Reading a nanobody interface on a Helicobacter lectin domain

A tyrosine on one strand of the target lies within reach of both CDR1 and CDR2 of the starting nanobody, its broad ring offering a surface to cover and its hydroxyl a partner for hydrogen bonds. The target is a ricin B lectin domain-containing protein from Helicobacter. Every structure and binding outcome here is a computed prediction, with no experiment behind it.

Target sequence: MPKDSPIAVHIGGNKKVCYIPQFSVGTPYGSYIGLLNCSLSEAKSARYDILNRLAYYINNMWVCITAPNSIAIYKGDKDYVYLSPCVINDAKQQWKIRDGVFYSLDESYSLKDDGNYVYVLKQGNRTSKK

Starting nanobody: QVQLQESGGGLVQAGGSLRLSCAASGTPFSRDLMGWYRQAPGKEREFVAAIFPDGFAKYADSVKGRFTISRDNAKNTVYLQMNSLKPEDTAVYYCAVDRLDRTTGESTVYWGQGTQVTVSS

Structure prediction before any mutation:
Amino acid sequence: MPKDSPIAVHIGGNKKVCYIPQFSVGTPYGSYIGLLNCSLSEAKSARYDILNRLAYYINNMWVCITAPNSIAIYKGDKDYVYLSPCVINDAKQQWKIRDGVFYSLDESYSLKDDGNYVYVLKQGNRTSKK
Amino acid sequence: QVQLQESGGGLVQAGGSLRLSCAASGTPFSRDLMGWYRQAPGKEREFVAAIFPDGFAKYADSVKGRFTISRDNAKNTVYLQMNSLKPEDTAVYYCAVDRLDRTTGESTVYWGQGTQVTVSS
């Protein structure tokens, strides 16, 4: 069942971080996902819902962490995720967690961060890792 | 107090080159997304290029291959090298910085005053 309270979302390694929407100059939606330490009492956190989406509620709308077409469709190596309105059956908005890492449902790419922003990285022929 | 100072604009003939600079004052922006937008007369402001703290760059399709964004975190400065300029590139170019306040979680976009680039045919 989806949880209504903010929760920290762990991406790779052992560091606990909260994903925060950050409006930016680089997308049609003007938003990328920044990082805060999860000790911040007022940080906005994504909800990992029953439909496998990482969702924020902003301005009376559910918006979801979305993989860019450059990775999900055109199979590029790396690009930054953004927020778009949540939809039920868009694989670009669906994630599964394994060993602390969020993967696309087909495991072809995974969420990573650089300590500042969240991106997706193409998974090659390498073995899965935590 | 954050201030962005653009420089490097001007008049140039088609096929020419210009290098825009944007120096940011105040606290360092080494962890922030920086970028360039432009606005031609009678048009909406459009995205040109952005660069992430790790150096990953994104470009609008209309400038890809001709423009290069770069950053120098030690100088708190972002650059736009514009080559093979076309009359369609004529616009006011604005520097922008996305700042996440990692204490409050608040996000702010800072804009420069703009620099005019005019490309004659």

Numbering is sequential along each chain, not by an antibody scheme. The tyrosine is target Tyr32. Nearby are target Tyr80 and Tyr117, the charged pair Lys78 and Asp79, and a loop from Ser24 to Tyr29. Each mutant is built on the running best and compared with it, and all substitutions are in the binder.

The outcome of Gly35 to Asp, Phe52 to Leu and Phe56 to Val is a large predicted loss of engagement. In the starting binder, Phe52 lies against target Tyr32, Tyr80 and Tyr117, Phe56 covers target Lys78, Asp79 and Tyr80, and Gly35 just grazes target Val25. The mutant has no reliable pose, so we can only suspect the lost rings or the added charge.

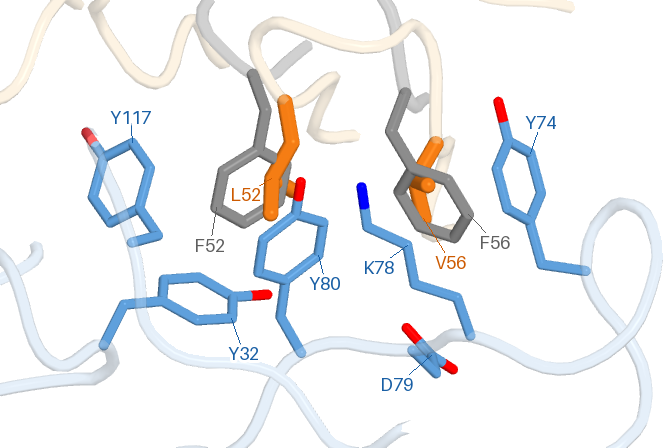
Phe52 to Leu and Phe56 to Val near target Tyr32, Tyr80 and Tyr117, with old side chains gray, new ones orange and target residues blue. Each close-up shows one of several predicted models, with close polar atoms joined by dashes; a bond that most other predictions lack is treated as absent in the text.

For this binder, Phe52 to Tyr with Glu106 to Arg is predicted to help binding. Tyr52 keeps target Tyr80 and Tyr117 but leaves Tyr32, while Arg106 brushes target Gln22 where the glutamate had no steady partner. Binder Tyr37 gains a hydrogen bond to the backbone of target Gly26. Neither substitution can be credited alone, and both enter the running best.

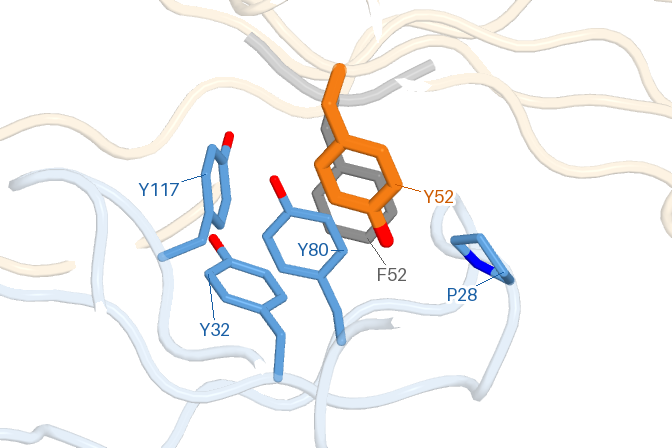
Phe52 to Tyr, with target Pro28, Tyr32, Tyr80 and Tyr117.

As a result of Tyr52 to Arg and Thr103 to Arg, predicted affinity falls sharply. No dependable pose emerges. Thr103 was only at the fringe of target Leu40, whereas Tyr52 rested on two target tyrosines, so trading that ring for a flexible, charged chain is a plausible cause.

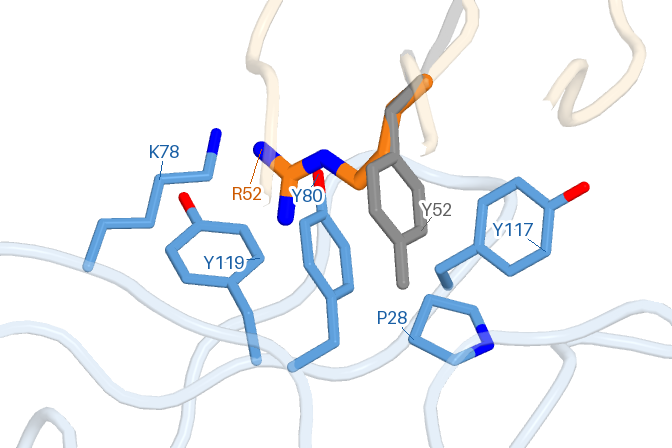
Tyr52 to Arg, laid onto the earlier design's pose, with target Pro28, Lys78, Tyr80 and Tyr117.

Pro53 to Tyr with Phe56 to His is likely, relative to the running best, to be very detrimental to binding. Tyr53 exchanges the proline's contact with target Tyr117 for a hydrogen bond to target Asp114. His56 keeps the phenylalanine's partners and adds target Tyr74 and a bond to the Lys78 backbone. These contacts do not explain the loss, though the proline may help shape CDR2.

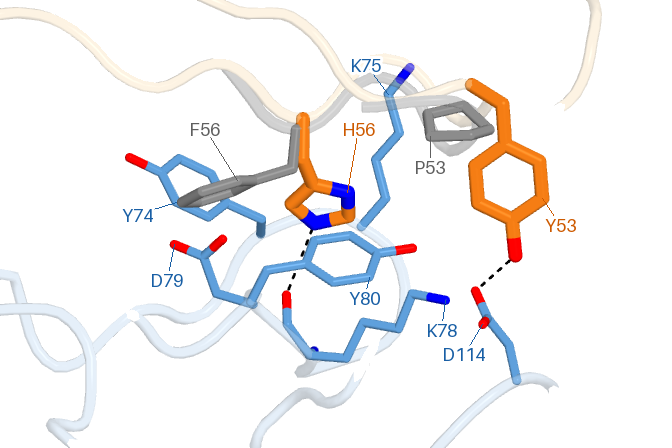
Phe56 to His and Pro53 to Tyr, with the old binder laid onto the new pose, near target Tyr74, Lys78, Asp79, Tyr80 and Asp114.

Leu33 to Ile with Thr104 to Ser stabilizes the modelled complex. Leu33 touched target Thr27 and made a backbone hydrogen bond to Tyr117; the branched Ile33 instead sits against the rings of target Tyr32 and Tyr117. Binder Arg31 now makes a backbone bond to target Tyr117, and binder Tyr52 moves from that residue to Pro28. Position 104 stays peripheral, which suggests that the isoleucine matters more. Both substitutions are carried forward.

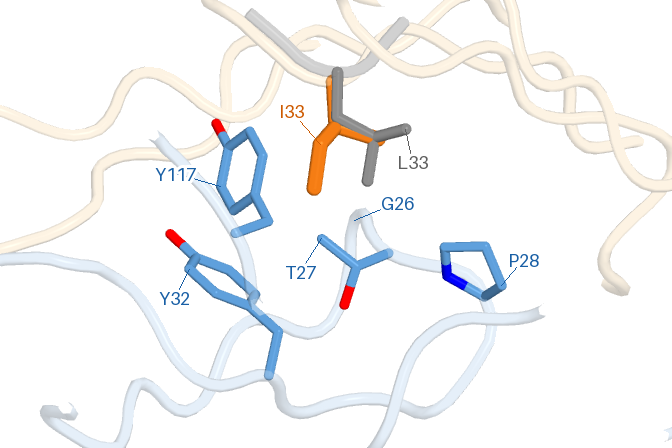
Leu33 to Ile, with target Thr27, Pro28, Tyr32 and Tyr117.

The outcome of Tyr52 to Ile, Asp98 to His and Arg102 to His is a steep drop in predicted engagement. Ile52 keeps target Tyr80 but loses Pro28. His98 gives up the aspartate's hydrogen bond to target Ser24 and reaches Tyr117, while His102 bonds to the backbone of target Leu35 and Gly115. Meanwhile binder Asp54 and Phe56 both lose hold of target Tyr80, so the new CDR3 bonds may come at the expense of CDR2.

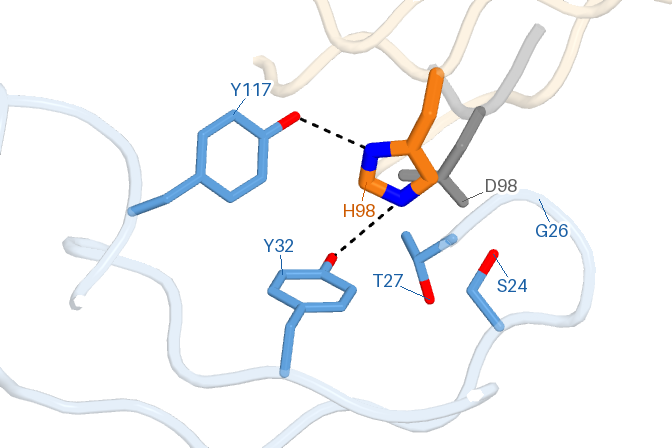
Asp98 to His, with target Ser24, Thr27, Tyr32 and Tyr117.

For this binder, Tyr52 to Leu with Phe56 to His is expected to hinder binding severely. Leu52 no longer reaches target Pro28, and His56 bonds to target Asp79 but leaves Lys78. The pose shifts, and binder Tyr37 comes away from target Gly26. A smaller or more polar side chain seems a poor replacement for these large rings.

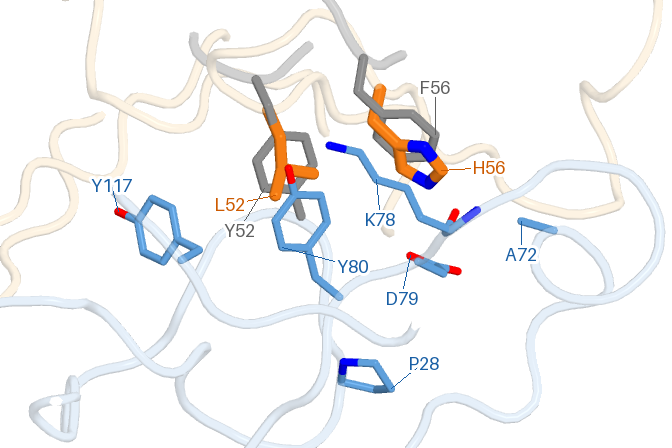
Phe56 to His and Tyr52 to Leu, with target Pro28, Lys78, Asp79 and Tyr80.

As a result of Arg31 to Asn and Lys58 to Tyr, computed affinity decreases greatly. Arg31 was hydrogen-bonded to target Asn116 and Tyr117, and Lys58 formed a salt bridge with target Asp79. Tyr58 still lies on target Pro28 and Tyr29 but has no charge to offer. The binder shifts, with Asn31 now bonding to target Tyr32 and Asp79, which suggests that the old residues helped fix its orientation.

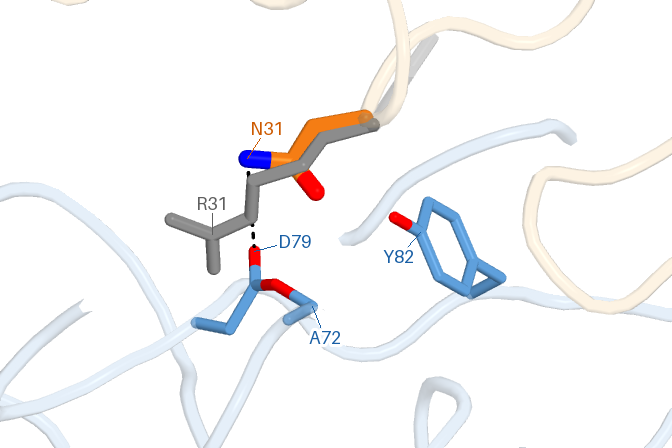
Arg31 to Asn, with the old binder laid onto the new pose, near target Ala72, Asp79 and Tyr82.

The combination of Ile33 to Tyr, Phe56 to Leu and Asp98 to Thr is likely to be far worse for binding than the running best. Tyr33 keeps the isoleucine's partners and bonds to the backbone of target Gly30, but Leu56 loses target Lys78, and Thr98 lacks the aspartate's hydrogen bonds to target Ser24 and Tyr32. The pose moves, perhaps to accommodate the bulk at position 33.

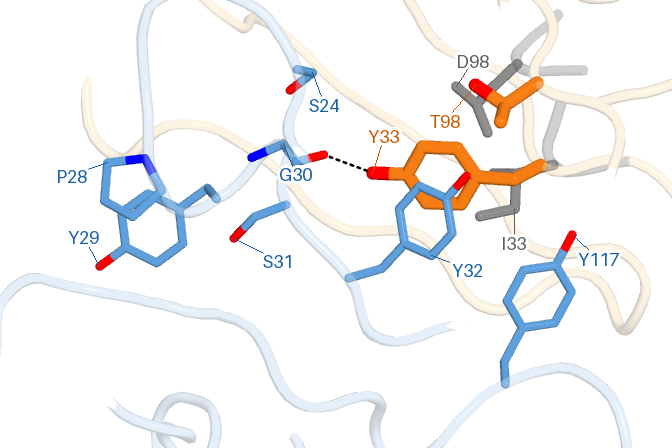
Ile33 to Tyr and Asp98 to Thr, with target Ser24, Gly30, Tyr32 and Tyr117.

Pro53 to Gly with Phe56 to Met destabilizes the predicted complex. Met56 covers the same target residues as the phenylalanine, but Gly53 loses the proline's contact with target Tyr117. Both new residues are more flexible, which may make CDR2 costlier to hold in place.

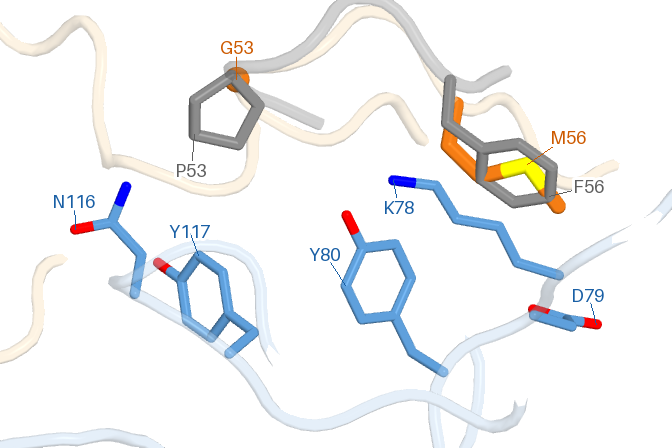
Phe56 to Met and Pro53 to Gly, with target Lys78, Asp79, Tyr80 and Tyr117.

The outcome of Asp98 to Asn, Leu100 to Phe and Asp101 to Ser is a predicted improvement in engagement. Leu100 touched only target Gln22 and Leu36; Phe100 also reaches Ile20, Tyr32, Gly34, Leu35 and Tyr117, apparently filling a largely nonpolar hollow. Asn98 preserves the bonds to target Ser24 and Tyr32, Ser101 only skims target Leu36, and binder Ser107 gains a bond to target Tyr32. The new ring is the likeliest contributor, though it is not tested alone. All three substitutions join the running best.

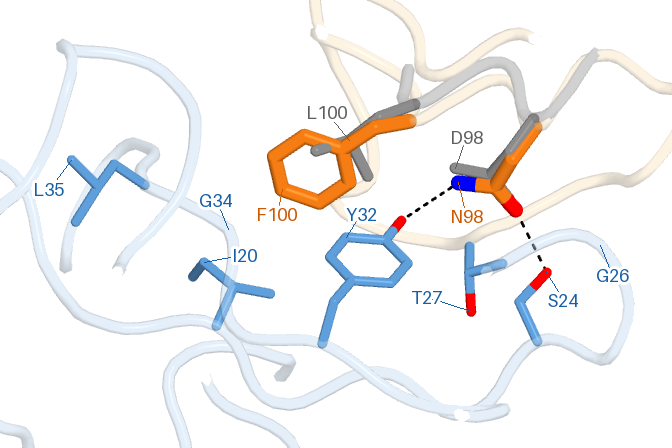
Leu100 to Phe and Asp98 to Asn, with target Ile20, Ser24, Tyr32, Gly34 and Leu35.

For this binder, Arg31 to Tyr with Arg106 to Trp is predicted to hinder binding. Tyr31 keeps the backbone bond to target Tyr117 but loses the hydrogen bond to Asn116. Arg106, which in the running best forms a salt bridge with target Glu42, gives way to a ring that hardly meets the target. Both sites appear to prefer a long polar side chain.

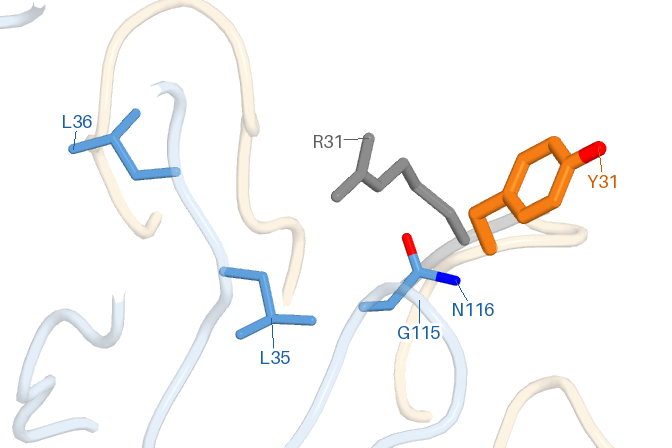
Arg31 to Tyr, with target Leu35, Leu36, Gly115 and Asn116.

As a result of Phe56 to Thr and Arg106 to Lys, expected affinity decreases. Lys106 retains the salt bridge with target Glu42, though it lies less closely against it. The short Thr56 reaches target Tyr80 alone and uncovers Lys78 and Asp79, which is the more obvious cost.

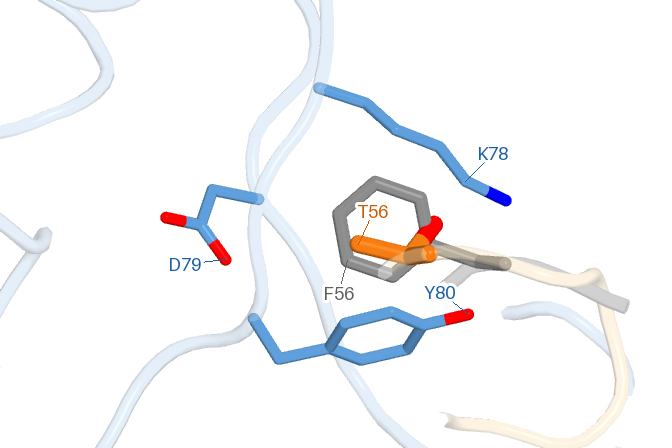
Phe56 to Thr, with target Lys78, Asp79 and Tyr80.

Ile33 to Pro with Val109 to Thr is likely to be strongly detrimental to binding, relative to the running best. Pro33 still touches target Tyr117, and Thr109 stays on target Gly26 while adding a bond to Ser24. However, binder Arg31, Asp54 and Ser107 lose hydrogen bonds to target Tyr117, Tyr80 and Gln22, respectively. Proline constrains the backbone and may disturb the fit beyond its own position.

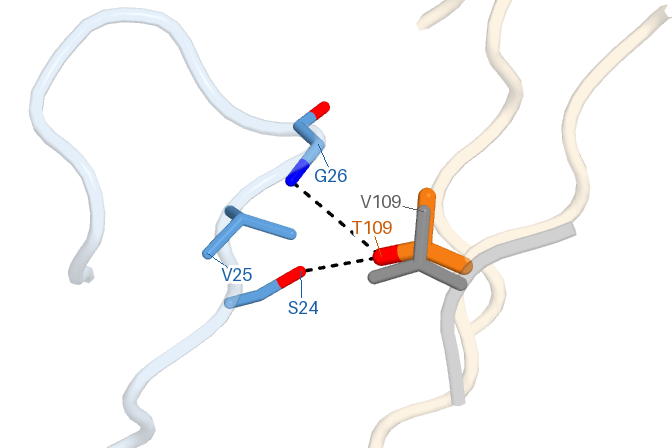
Val109 to Thr, with target Ser24, Val25 and Gly26.

Tyr52 to Phe with Asn98 to Asp makes the computed complex less stable. Both restore starting residues, and both keep their partners: target Pro28 and Tyr80 for position 52, and target Ser24, Thr27 and Tyr32 for position 98. Binder Ser107 does lose target Tyr32. Burying a charge at 98 may be costly, but the contacts cannot separate this from the missing hydroxyl at 52.

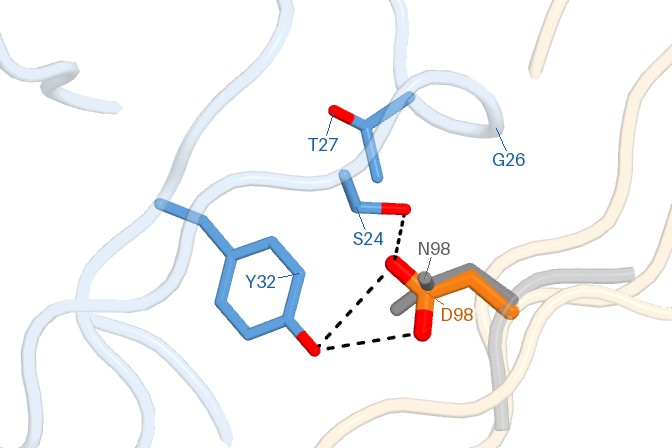
Asn98 to Asp, with target Ser24, Gly26, Thr27 and Tyr32.

The outcome of Asp54 to Val and Phe100 to Ala is a major predicted loss of engagement. Val54 touches target Tyr80 and Asp114 and removes a like-charge pairing with the latter, but it forfeits the salt bridge to Lys78 and the hydrogen bond to Tyr80. Ala100 leaves the hollow nearly empty. Either change could be costly.

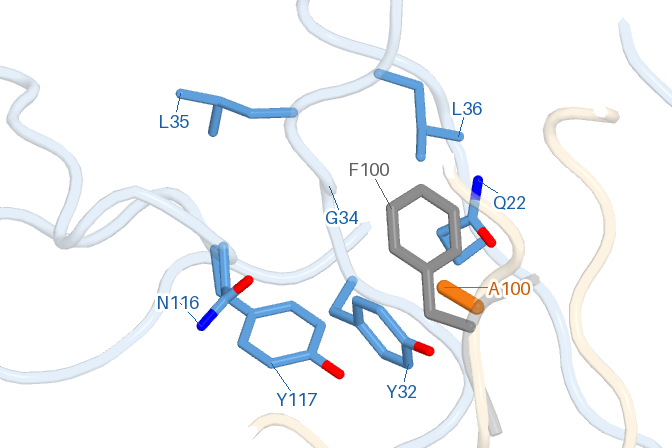
Phe100 to Ala, with target Gln22, Tyr32, Gly34, Leu35, Leu36 and Tyr117.

The best design overall carries Leu33 to Ile, Phe52 to Tyr, Asp98 to Asn, Leu100 to Phe, Asp101 to Ser, Thr104 to Ser and Glu106 to Arg. It is predicted to bind far better than the start, with a confidently modelled interface.

Final nanobody: QVQLQESGGGLVQAGGSLRLSCAASGTPFSRDIMGWYRQAPGKEREFVAAIYPDGFAKYADSVKGRFTISRDNAKNTVYLQMNSLKPEDTAVYYCAVNRFSRTSGRSTVYWGQGTQVTVSS

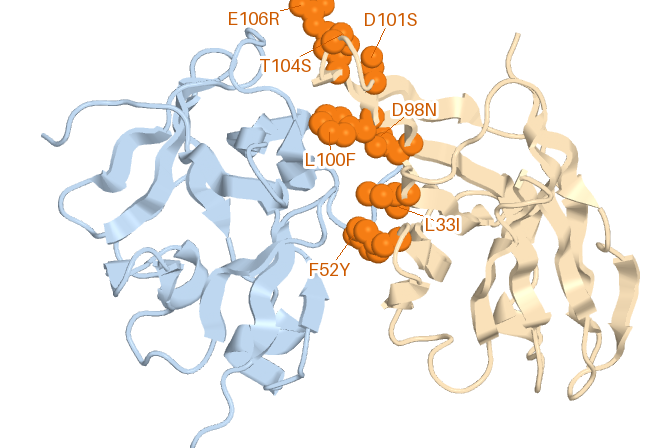
The whole final complex, with the target pale blue, the binder pale orange and side chains that differ from the start as orange spheres.

The predictions favor a binder that lays rings on this target: Tyr52 against target Pro28 and Tyr80, Phe56 across target Lys78 to Tyr80, and Phe100 in the hollow beside target Tyr32. They favor compact nonpolar residues, Ile33 and Pro53, against target Tyr117, and a small hydrogen-bonding residue at 98, probably best as neutral Asn, for target Ser24 and Tyr32. Around these, binder Asp54, Lys58 and Arg106 pair with target Lys78, Asp79 and Glu42, binder Arg31 bonds to target Asn116, and framework Tyr37 holds the target loop at Gly26.

They disfavor shrinking the rings, replacing the proline at 53, putting proline or a bulky ring at 33, and giving up the charge pairs, even where new hydrogen bonds appear in exchange. Because the substitutions always come in groups, each of these preferences for a single position remains an inference.